# Substitutions in a minibinder against a DUF262 domain-containing protein

The target was a DUF262 domain-containing protein from the Rhizobium/Agrobacterium group.

Target sequence: MTSWFSPMSFGKQVDGTIRSLYYRLKDFRDDPSYSGLSGEARNGEWIMGFAIPPFQREHVWTDEQAIAFVNSARRGLPLGTYTFNSTMGMSEAARVDENGKVSYFGDLWLLDGMQRLTALQRFLDDEFAVEGKLWSEVDKVDQKFFLGNVHFGGYETNLVDENEMRLIYDSMNFGGTPHQEHERALPGAKR

Starting binder sequence: YYFFDAETQEDRDFDTFLYQFKDKHGWNTNNPEDIVQLILNQGLYDRFKAGFYEYRAELARAAQ

The predicted pose of the binder on its target:
Amino acid sequence: MTSWFSPMSFGKQVDGTIRSLYYRLKDFRDDPSYSGLSGEARNGEWIMGFAIPPFQREHVWTDEQAIAFVNSARRGLPLGTYTFNSTMGMSEAARVDENGKVSYFGDLWLLDGMQRLTALQRFLDDEFAVEGKLWSEVDKVDQKFFLGNVHFGGYETNLVDENEMRLIYDSMNFGGTPHQEHERALPGAKR
Amino acid sequence: YYFFDAETQEDRDFDTFLYQFKDKHGWNTNNPEDIVQLILNQGLYDRFKAGFYEYRAELARAAQ
Repeated sequence: MTSWFSPMSFGKQVDGTIRSLYYRLKDFRDDPSYSGLSGEARNGEWIMGFAIPPFQREHVWTDEQAIAFVNSARRGLPLGTYTFNSTMGMSEAARVDENGKVSYFGDLWLLDGMQRLTALQRFLDDEFAVEGKLWSEVDKVDQKFFLGNVHFGGYETNLVDENEMRLIYDSMNFGGTPHQEHERALPGAKR
Repeated sequence: YYFFDAETQEDRDFDTFLYQFKDKHGWNTNNPEDIVQLILNQGLYDRFKAGFYEYRAELARAAQ
């Protein structure tokens, strides 16, 4: 018997500010063994301490799009959410390699928000300026308020089947209706 | 509670001043994210920022 309400995931919404992501990146860089039990990241790529799954699109944002995202963040505008999968400790996801090393298939796989999280990581790494300042050049009080007051929350899924992860990815990344330039509130604005 | 890992003297001074500021305003939270939100929501950001840098200058003078 199947209920009409039949969610693909038993995950949860994860509230947080950019500060939570800042510490996730720092913790990952200080000791990447925290994430060493995940399934393999595509080409070993990790963004903000999340693994890039094999089906994730390529990096396609221009610098202008990345700058615009961080500019929205510094203004305190809603940034939306990101979505990641978590399977740590789930026996259904456990894999054991030839050397006895245990990993959890699909753990920390980033299913949505890669472009936005990449823009944030790049800015925190001084890769581009916003409003004339690299991150390291931003006033220290402004830095702390940016980290501590700007919300960028996540949604944690608990999928063990890659096809279900691919369905979630497709639904979140390709389910919208494209907009034309004349539908912008400020036509002609750069992207 | 610490806003950052307090790896620099500036970070420690920021945290010290943040809690002094919240005590001066009578706020009943020790969560630094709540405190920064209160500062913004009550229109106190410019005052806090100026106050912090004045506090830092006072510490520098006292060390001479």

All structures were computed, and every outcome came from comparing predicted interfaces rather than from measurement.

## E7D

The E7D mutant was predicted to bind neither better nor worse than the starting design. Binder Glu7, in the N-terminal loop, had formed a salt bridge with target Lys26, which the shorter aspartate only grazed. The bridge therefore appeared dispensable. The starting sequence remained the working design.

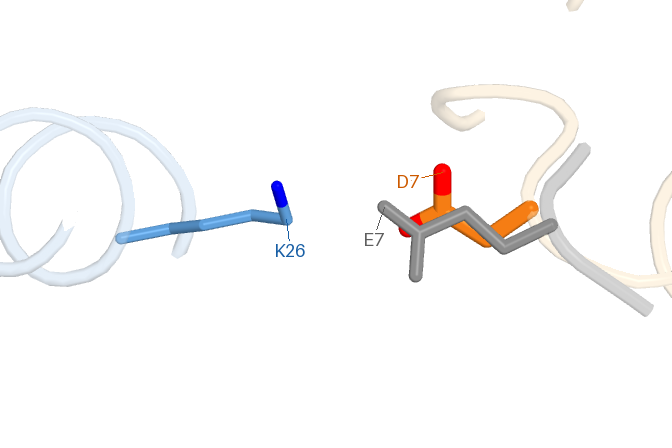
E7D beside target Lys26, with the old side chain in gray, the new one in orange and the target in blue. The close-ups each come from a single predicted structure, whose polar contacts are dashed; the discussion ignores those that don't recur across predictions.

## Y2F/F3W/D11E

Under Y2F/F3W/D11E, predicted affinity fell sharply. In the binder loop, position 2 lost a marginal contact with target Arg19. The bulkier Trp3 still lay against target Arg19 and Lys144, but lacked Phe3's packing against Gly148 and its backbone hydrogen bonds to Arg19 and Tyr23. In helix 1, lengthening Asp11 to glutamate broke a salt bridge with target Lys144 despite preserving the charge. Any of these losses could have contributed, and the mutant was discarded.

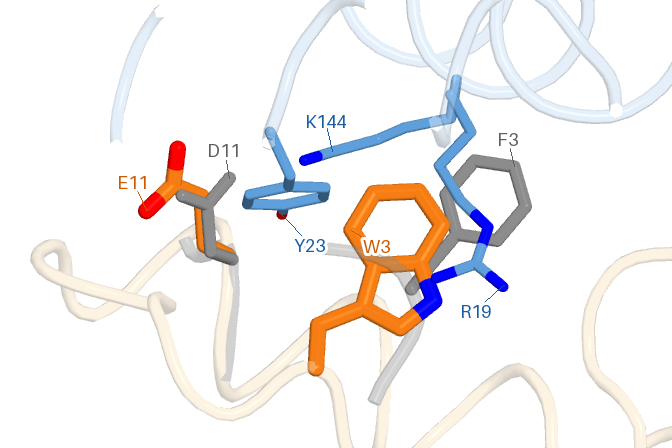
F3W and D11E with target Arg19, Tyr23 and Lys144, the old binder superimposed on the new pose.

## E7D/W27Y/Q37D

The computed effect of E7D/W27Y/Q37D on binding was favorable. In helix 2, Asp37 formed a hydrogen bond with target Asn149, which Gln37 had only brushed, and binder Asp11 gained a salt bridge with target Lys140. In the binder's loops, position 7 gave up its bridge to target Lys26, while position 27 had no lasting target contact in either form. Pairing a carboxylate with the asparagine amide was a plausible source of the gain, although this mutant did not isolate it. All three substitutions entered the working design.

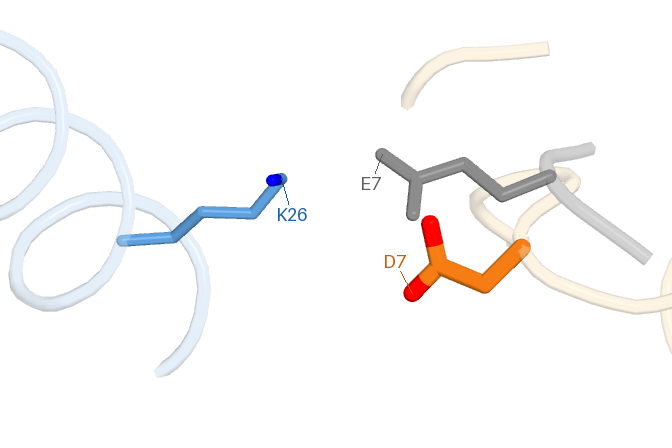
E7D with target Lys26.

## F14K/Y45E/K49R

The F14K/Y45E/K49R mutant was modelled as a far worse binder than the working design and could not be placed reliably on the target. Phe14 in helix 1 and Tyr45 in helix 3 had covered target Val141 and Phe145, while binder Lys49 had paired with target Asp139 and Asp142. Putting two charges against a hydrophobic patch was a likely cause, but the individual effects were unresolved. None of the substitutions was kept.

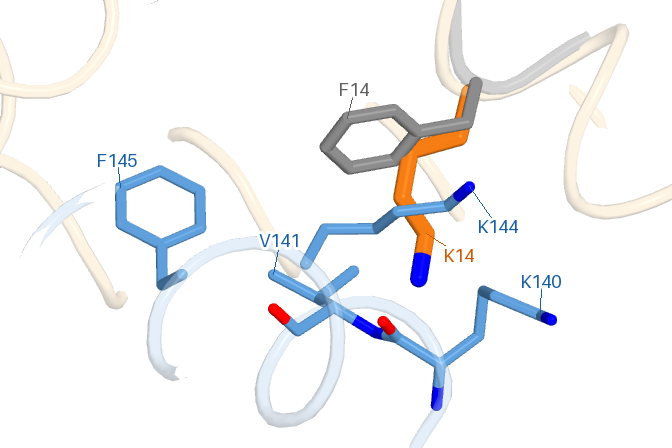
F14K with target Lys140, Val141, Lys144 and Phe145, the mutant superimposed on the earlier design's pose.

## N41Q

Under N41Q, predicted affinity rose. Neither amide at this helix 2 position contacted the target consistently, so direct contacts did not explain the gain. The binder loop did rearrange: Phe4 replaced Phe3 against target Gly148, and the Asp5 backbone gained a hydrogen bond to target Lys144. N41Q was carried forward.

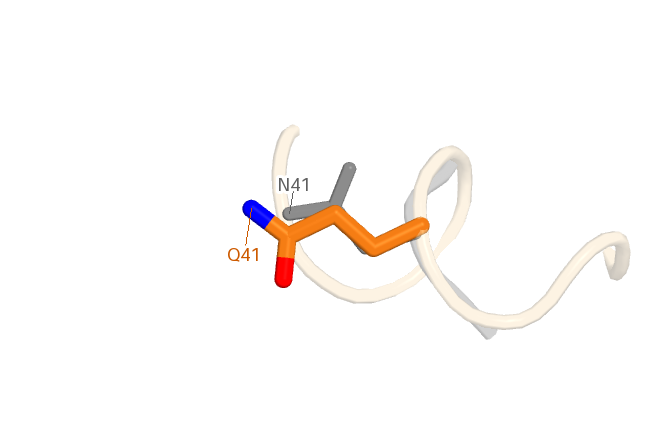
N41Q, with no target residue near enough to be drawn.

## D37Q

The modelled effect of D37Q on binding was detrimental. Restoring glutamine in helix 2 reduced the hydrogen bond with target Asn149 to a glancing contact. Binder Asp5 and Tyr53 also lost hydrogen bonds to target Lys144 and Lys140, respectively. This single reversion supported a role for Asp37 in the earlier gain, perhaps because its short, charged side chain was the better hydrogen bond acceptor here. Asp37 stayed.

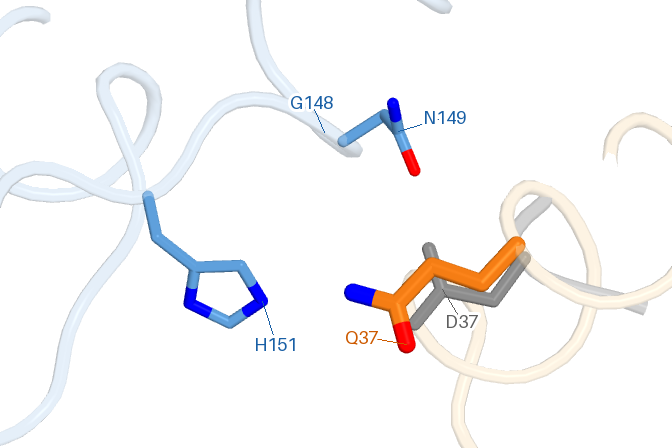
D37Q with target Gly148, Asn149 and His151.

## F14L

The F14L mutant was predicted to be a much weaker binder than the working design. From helix 1, the Phe14 ring had reached target Val141, Lys144 and Phe145, whereas leucine only skimmed Lys144. The binder's Asp5 backbone also lost its hydrogen bonds to the target. Hydrophobicity without the ring's reach seemed insufficient, and Phe14 was retained.

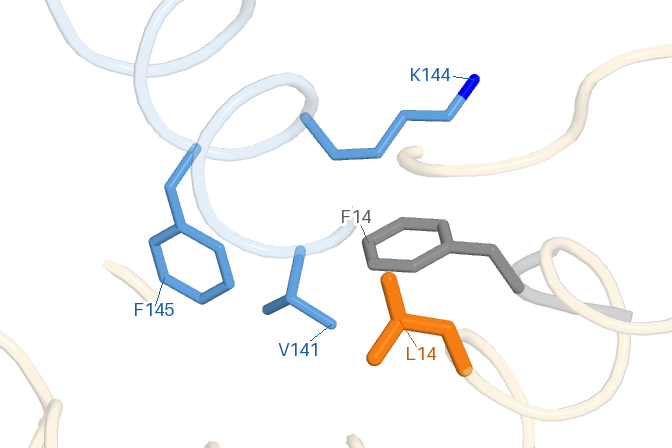
F14L with target Val141, Lys144 and Phe145.

## E33Q

Under E33Q, computed affinity dropped steeply. Glu33 in helix 2 had formed a salt bridge with target Arg19 and a hydrogen bond with target Thr17. Glutamine made neither, bonding instead to the backbone of target Gly148. Because the two side chains are similar in size, the result pointed to the negative charge. The substitution was rejected.

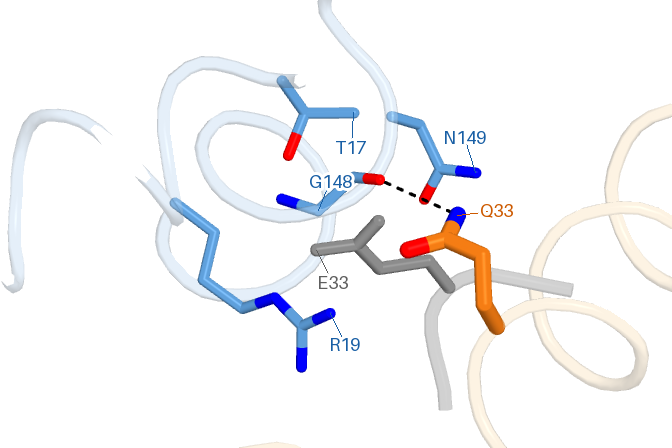
E33Q with target Thr17, Arg19, Gly148 and Asn149.

## Y45E

The predicted effect of Y45E on binding was strongly detrimental. Tyr45 in helix 3 had rested against target Val141 and Phe145 while hydrogen bonding to Asp142. Glutamate kept only the Phe145 contact. It probably covered the nonpolar surface poorly and was repelled by target Asp142, so losing tyrosine may have cost both packing and polar fit. The working design was unchanged.

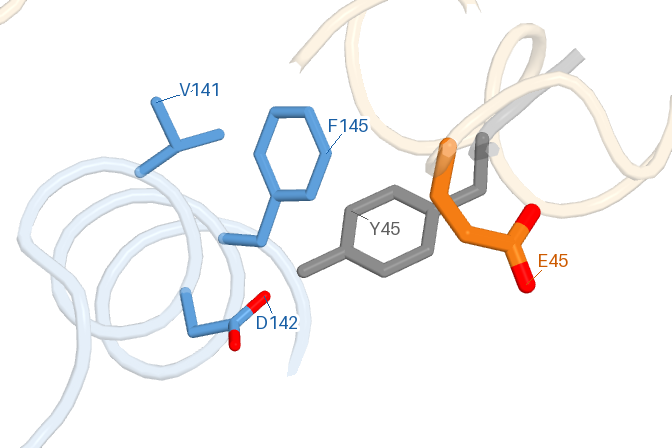
Y45E with target Val141, Asp142 and Phe145.

## F4Y/K24E/D37Q

The F4Y/K24E/D37Q mutant was modelled as a worse binder than the working design. In the loop, Tyr4 stayed against target Arg19 and Lys144, left Gly148 and made a backbone hydrogen bond to Tyr23. Position 24 in helix 1 had no persistent target contact with either charge. Binder Gln37 again lacked the hydrogen bond to target Asn149, and since D37Q had been unfavorable alone, it could have accounted for the decline. The mutant was set aside.

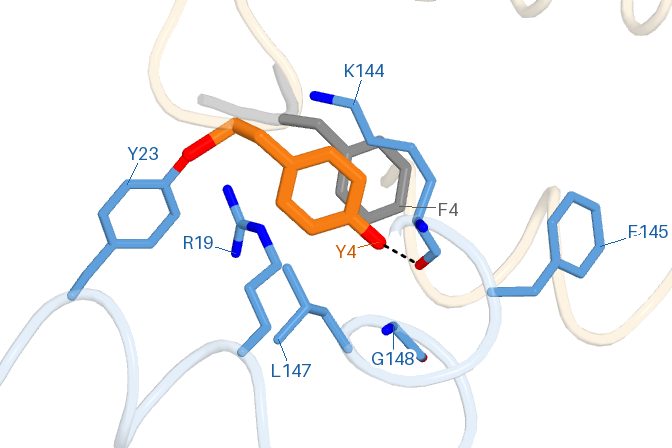
F4Y with target Arg19, Tyr23, Lys144, Phe145, Leu147 and Gly148.

## E33D/F48W/K49P

Under E33D/F48W/K49P, expected affinity fell greatly, and no dependable binding pose emerged. Shortening binder Glu33 may have drawn its charge away from target Arg19. In helix 3, tryptophan may have crowded target Val141 and Phe145, where Phe48 had fitted, while proline removed the charge of Lys49 and could have distorted the helix. These explanations could not be separated, and nothing was carried forward.

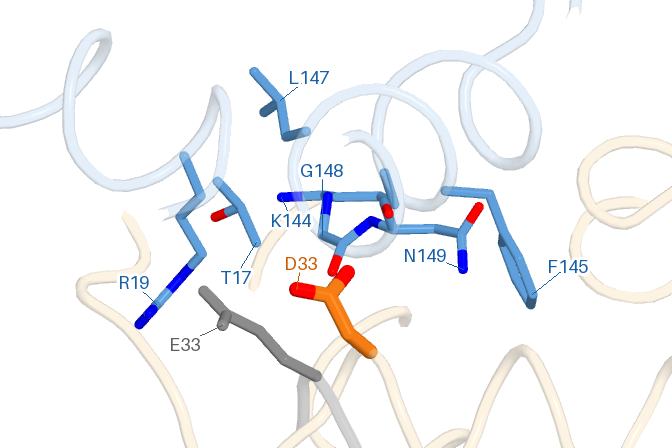
E33D with target residues including Thr17, Arg19 and Gly148, the mutant superimposed on the earlier design's pose.

## F14I

The computed effect of F14I on binding was severely unfavorable. Isoleucine in helix 1 lay against target Lys140 and Lys144 but missed Val141 and Phe145, and binder Glu33 lost its hydrogen bond to target Thr17. As with leucine, a smaller aliphatic side chain apparently could not replace the flat aromatic ring. Phe14 again stayed.

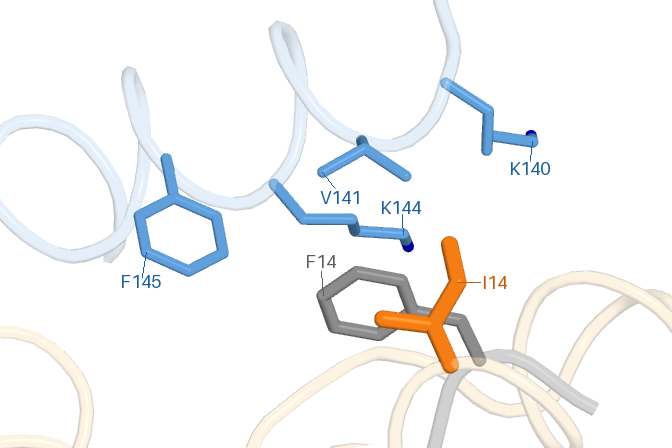
F14I with target Lys140, Val141, Lys144 and Phe145.

## F3L/L40N/K49L

The F3L/L40N/K49L mutant was predicted to bind far more weakly than the working design, and its position on the target was uncertain. Loop residue Phe3 had bonded to target Arg19 through its backbone, which leucine could in principle also do. L40N put a polar amide where helix 2 had met target Phe145, and K49L removed the helix 3 charge that paired with target Asp139 and Asp142. Either mismatch was a plausible cause, but neither was tested alone. The mutant was dropped.

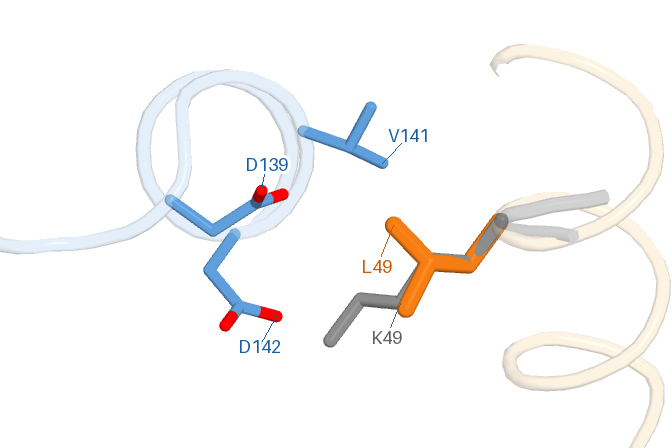
K49L with target Asp139, Val141 and Asp142.

## D5N/E10Q/Y53W

Under D5N/E10Q/Y53W, modelled affinity declined. Loop residue Asn5 kept the backbone hydrogen bond to target Tyr23 but not that to Lys144, and Gln10 in helix 1 still met target Lys140. In helix 3, Trp53 preserved the hydrogen bond to target Asp139 but lost the Val141 contact and the bond to the Lys140 backbone. Poorer packing, or the removal of two negative charges near target lysines, might have been responsible. The working design was retained.

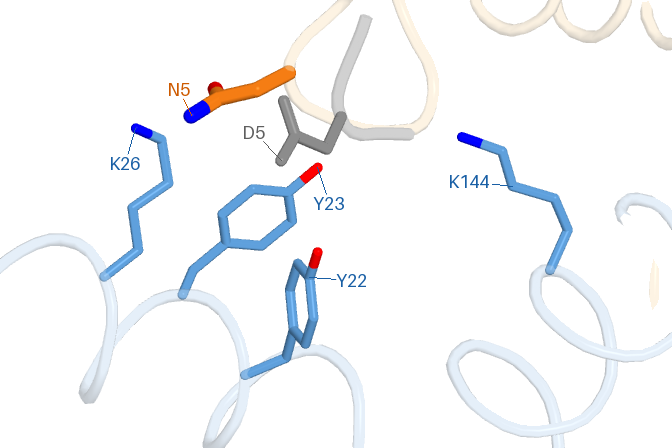
D5N with target Tyr22, Tyr23, Lys26 and Lys144.

## F4Y/D15N/L18F

The predicted effect of F4Y/D15N/L18F on binding was favorable. Loop residue Tyr4, with its added hydroxyl, hydrogen bonded to the backbone of target Lys144. Binder Tyr1 settled against target Tyr23 and formed hydrogen bonds with Arg19 and Asp27. These gains apparently outweighed losses elsewhere, including the contact between binder Phe14 and target Phe145. Positions 15 and 18 in helix 1 had no stable target contact before or after, but could have acted indirectly, so F4Y could not be credited alone. All three were kept.

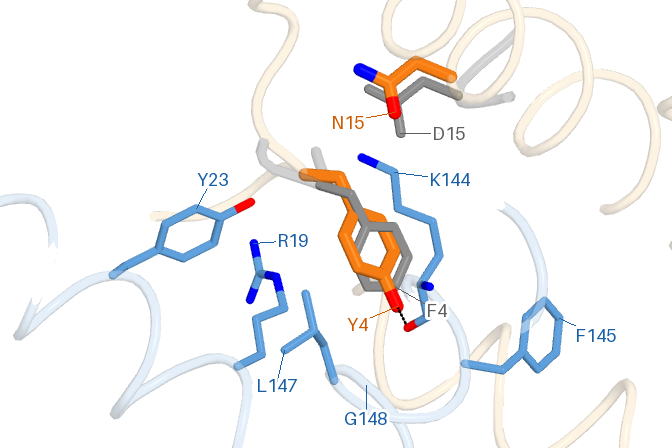
F4Y and D15N with target Arg19, Tyr23, Lys144, Phe145, Leu147 and Gly148.

## The resulting design and the target's preferences

The best design carried F4Y/E7D/D15N/L18F/W27Y/Q37D/N41Q. Its interface was modelled with confidence, and it was predicted to bind far better than the starting design.

Final binder sequence: YYFYDADTQEDRDFNTFFYQFKDKHGYNTNNPEDIVDLILQQGLYDRFKAGFYEYRAELARAAQ

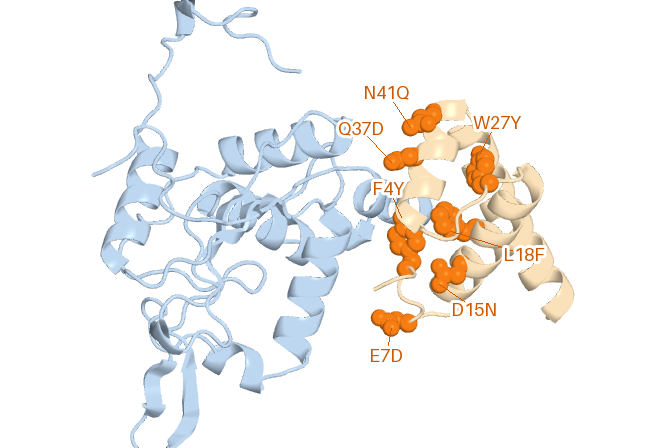
The final complex, with the target in pale blue, the binder in pale orange and side chains that differ from the start as orange spheres.

The predictions favored a hydrophobic cover over target Val141 and Phe145, supplied by binder Phe14, Val36, Ile39, Leu40, Tyr45, Phe48, Phe52 and Tyr53. Single substitutions gave the clearest support for aromatic rings at positions 14 and 45.

Around that core, they favored binder Glu33 facing target Arg19 and Thr17, Asp37 facing target Asn149, and, for unclear reasons, glutamine at binder position 41. The best design also paired Asp11 with target Lys140 and Lys144, paired Lys49 with target Asp142, and hydrogen bonded its N-terminal loop to target Arg19 and Tyr23, although these features were not tested separately. The predictions argued against smaller aliphatic residues at binder position 14, charged replacements on the hydrophobic patch, and neutral amides in place of the acids at positions 33 and 37.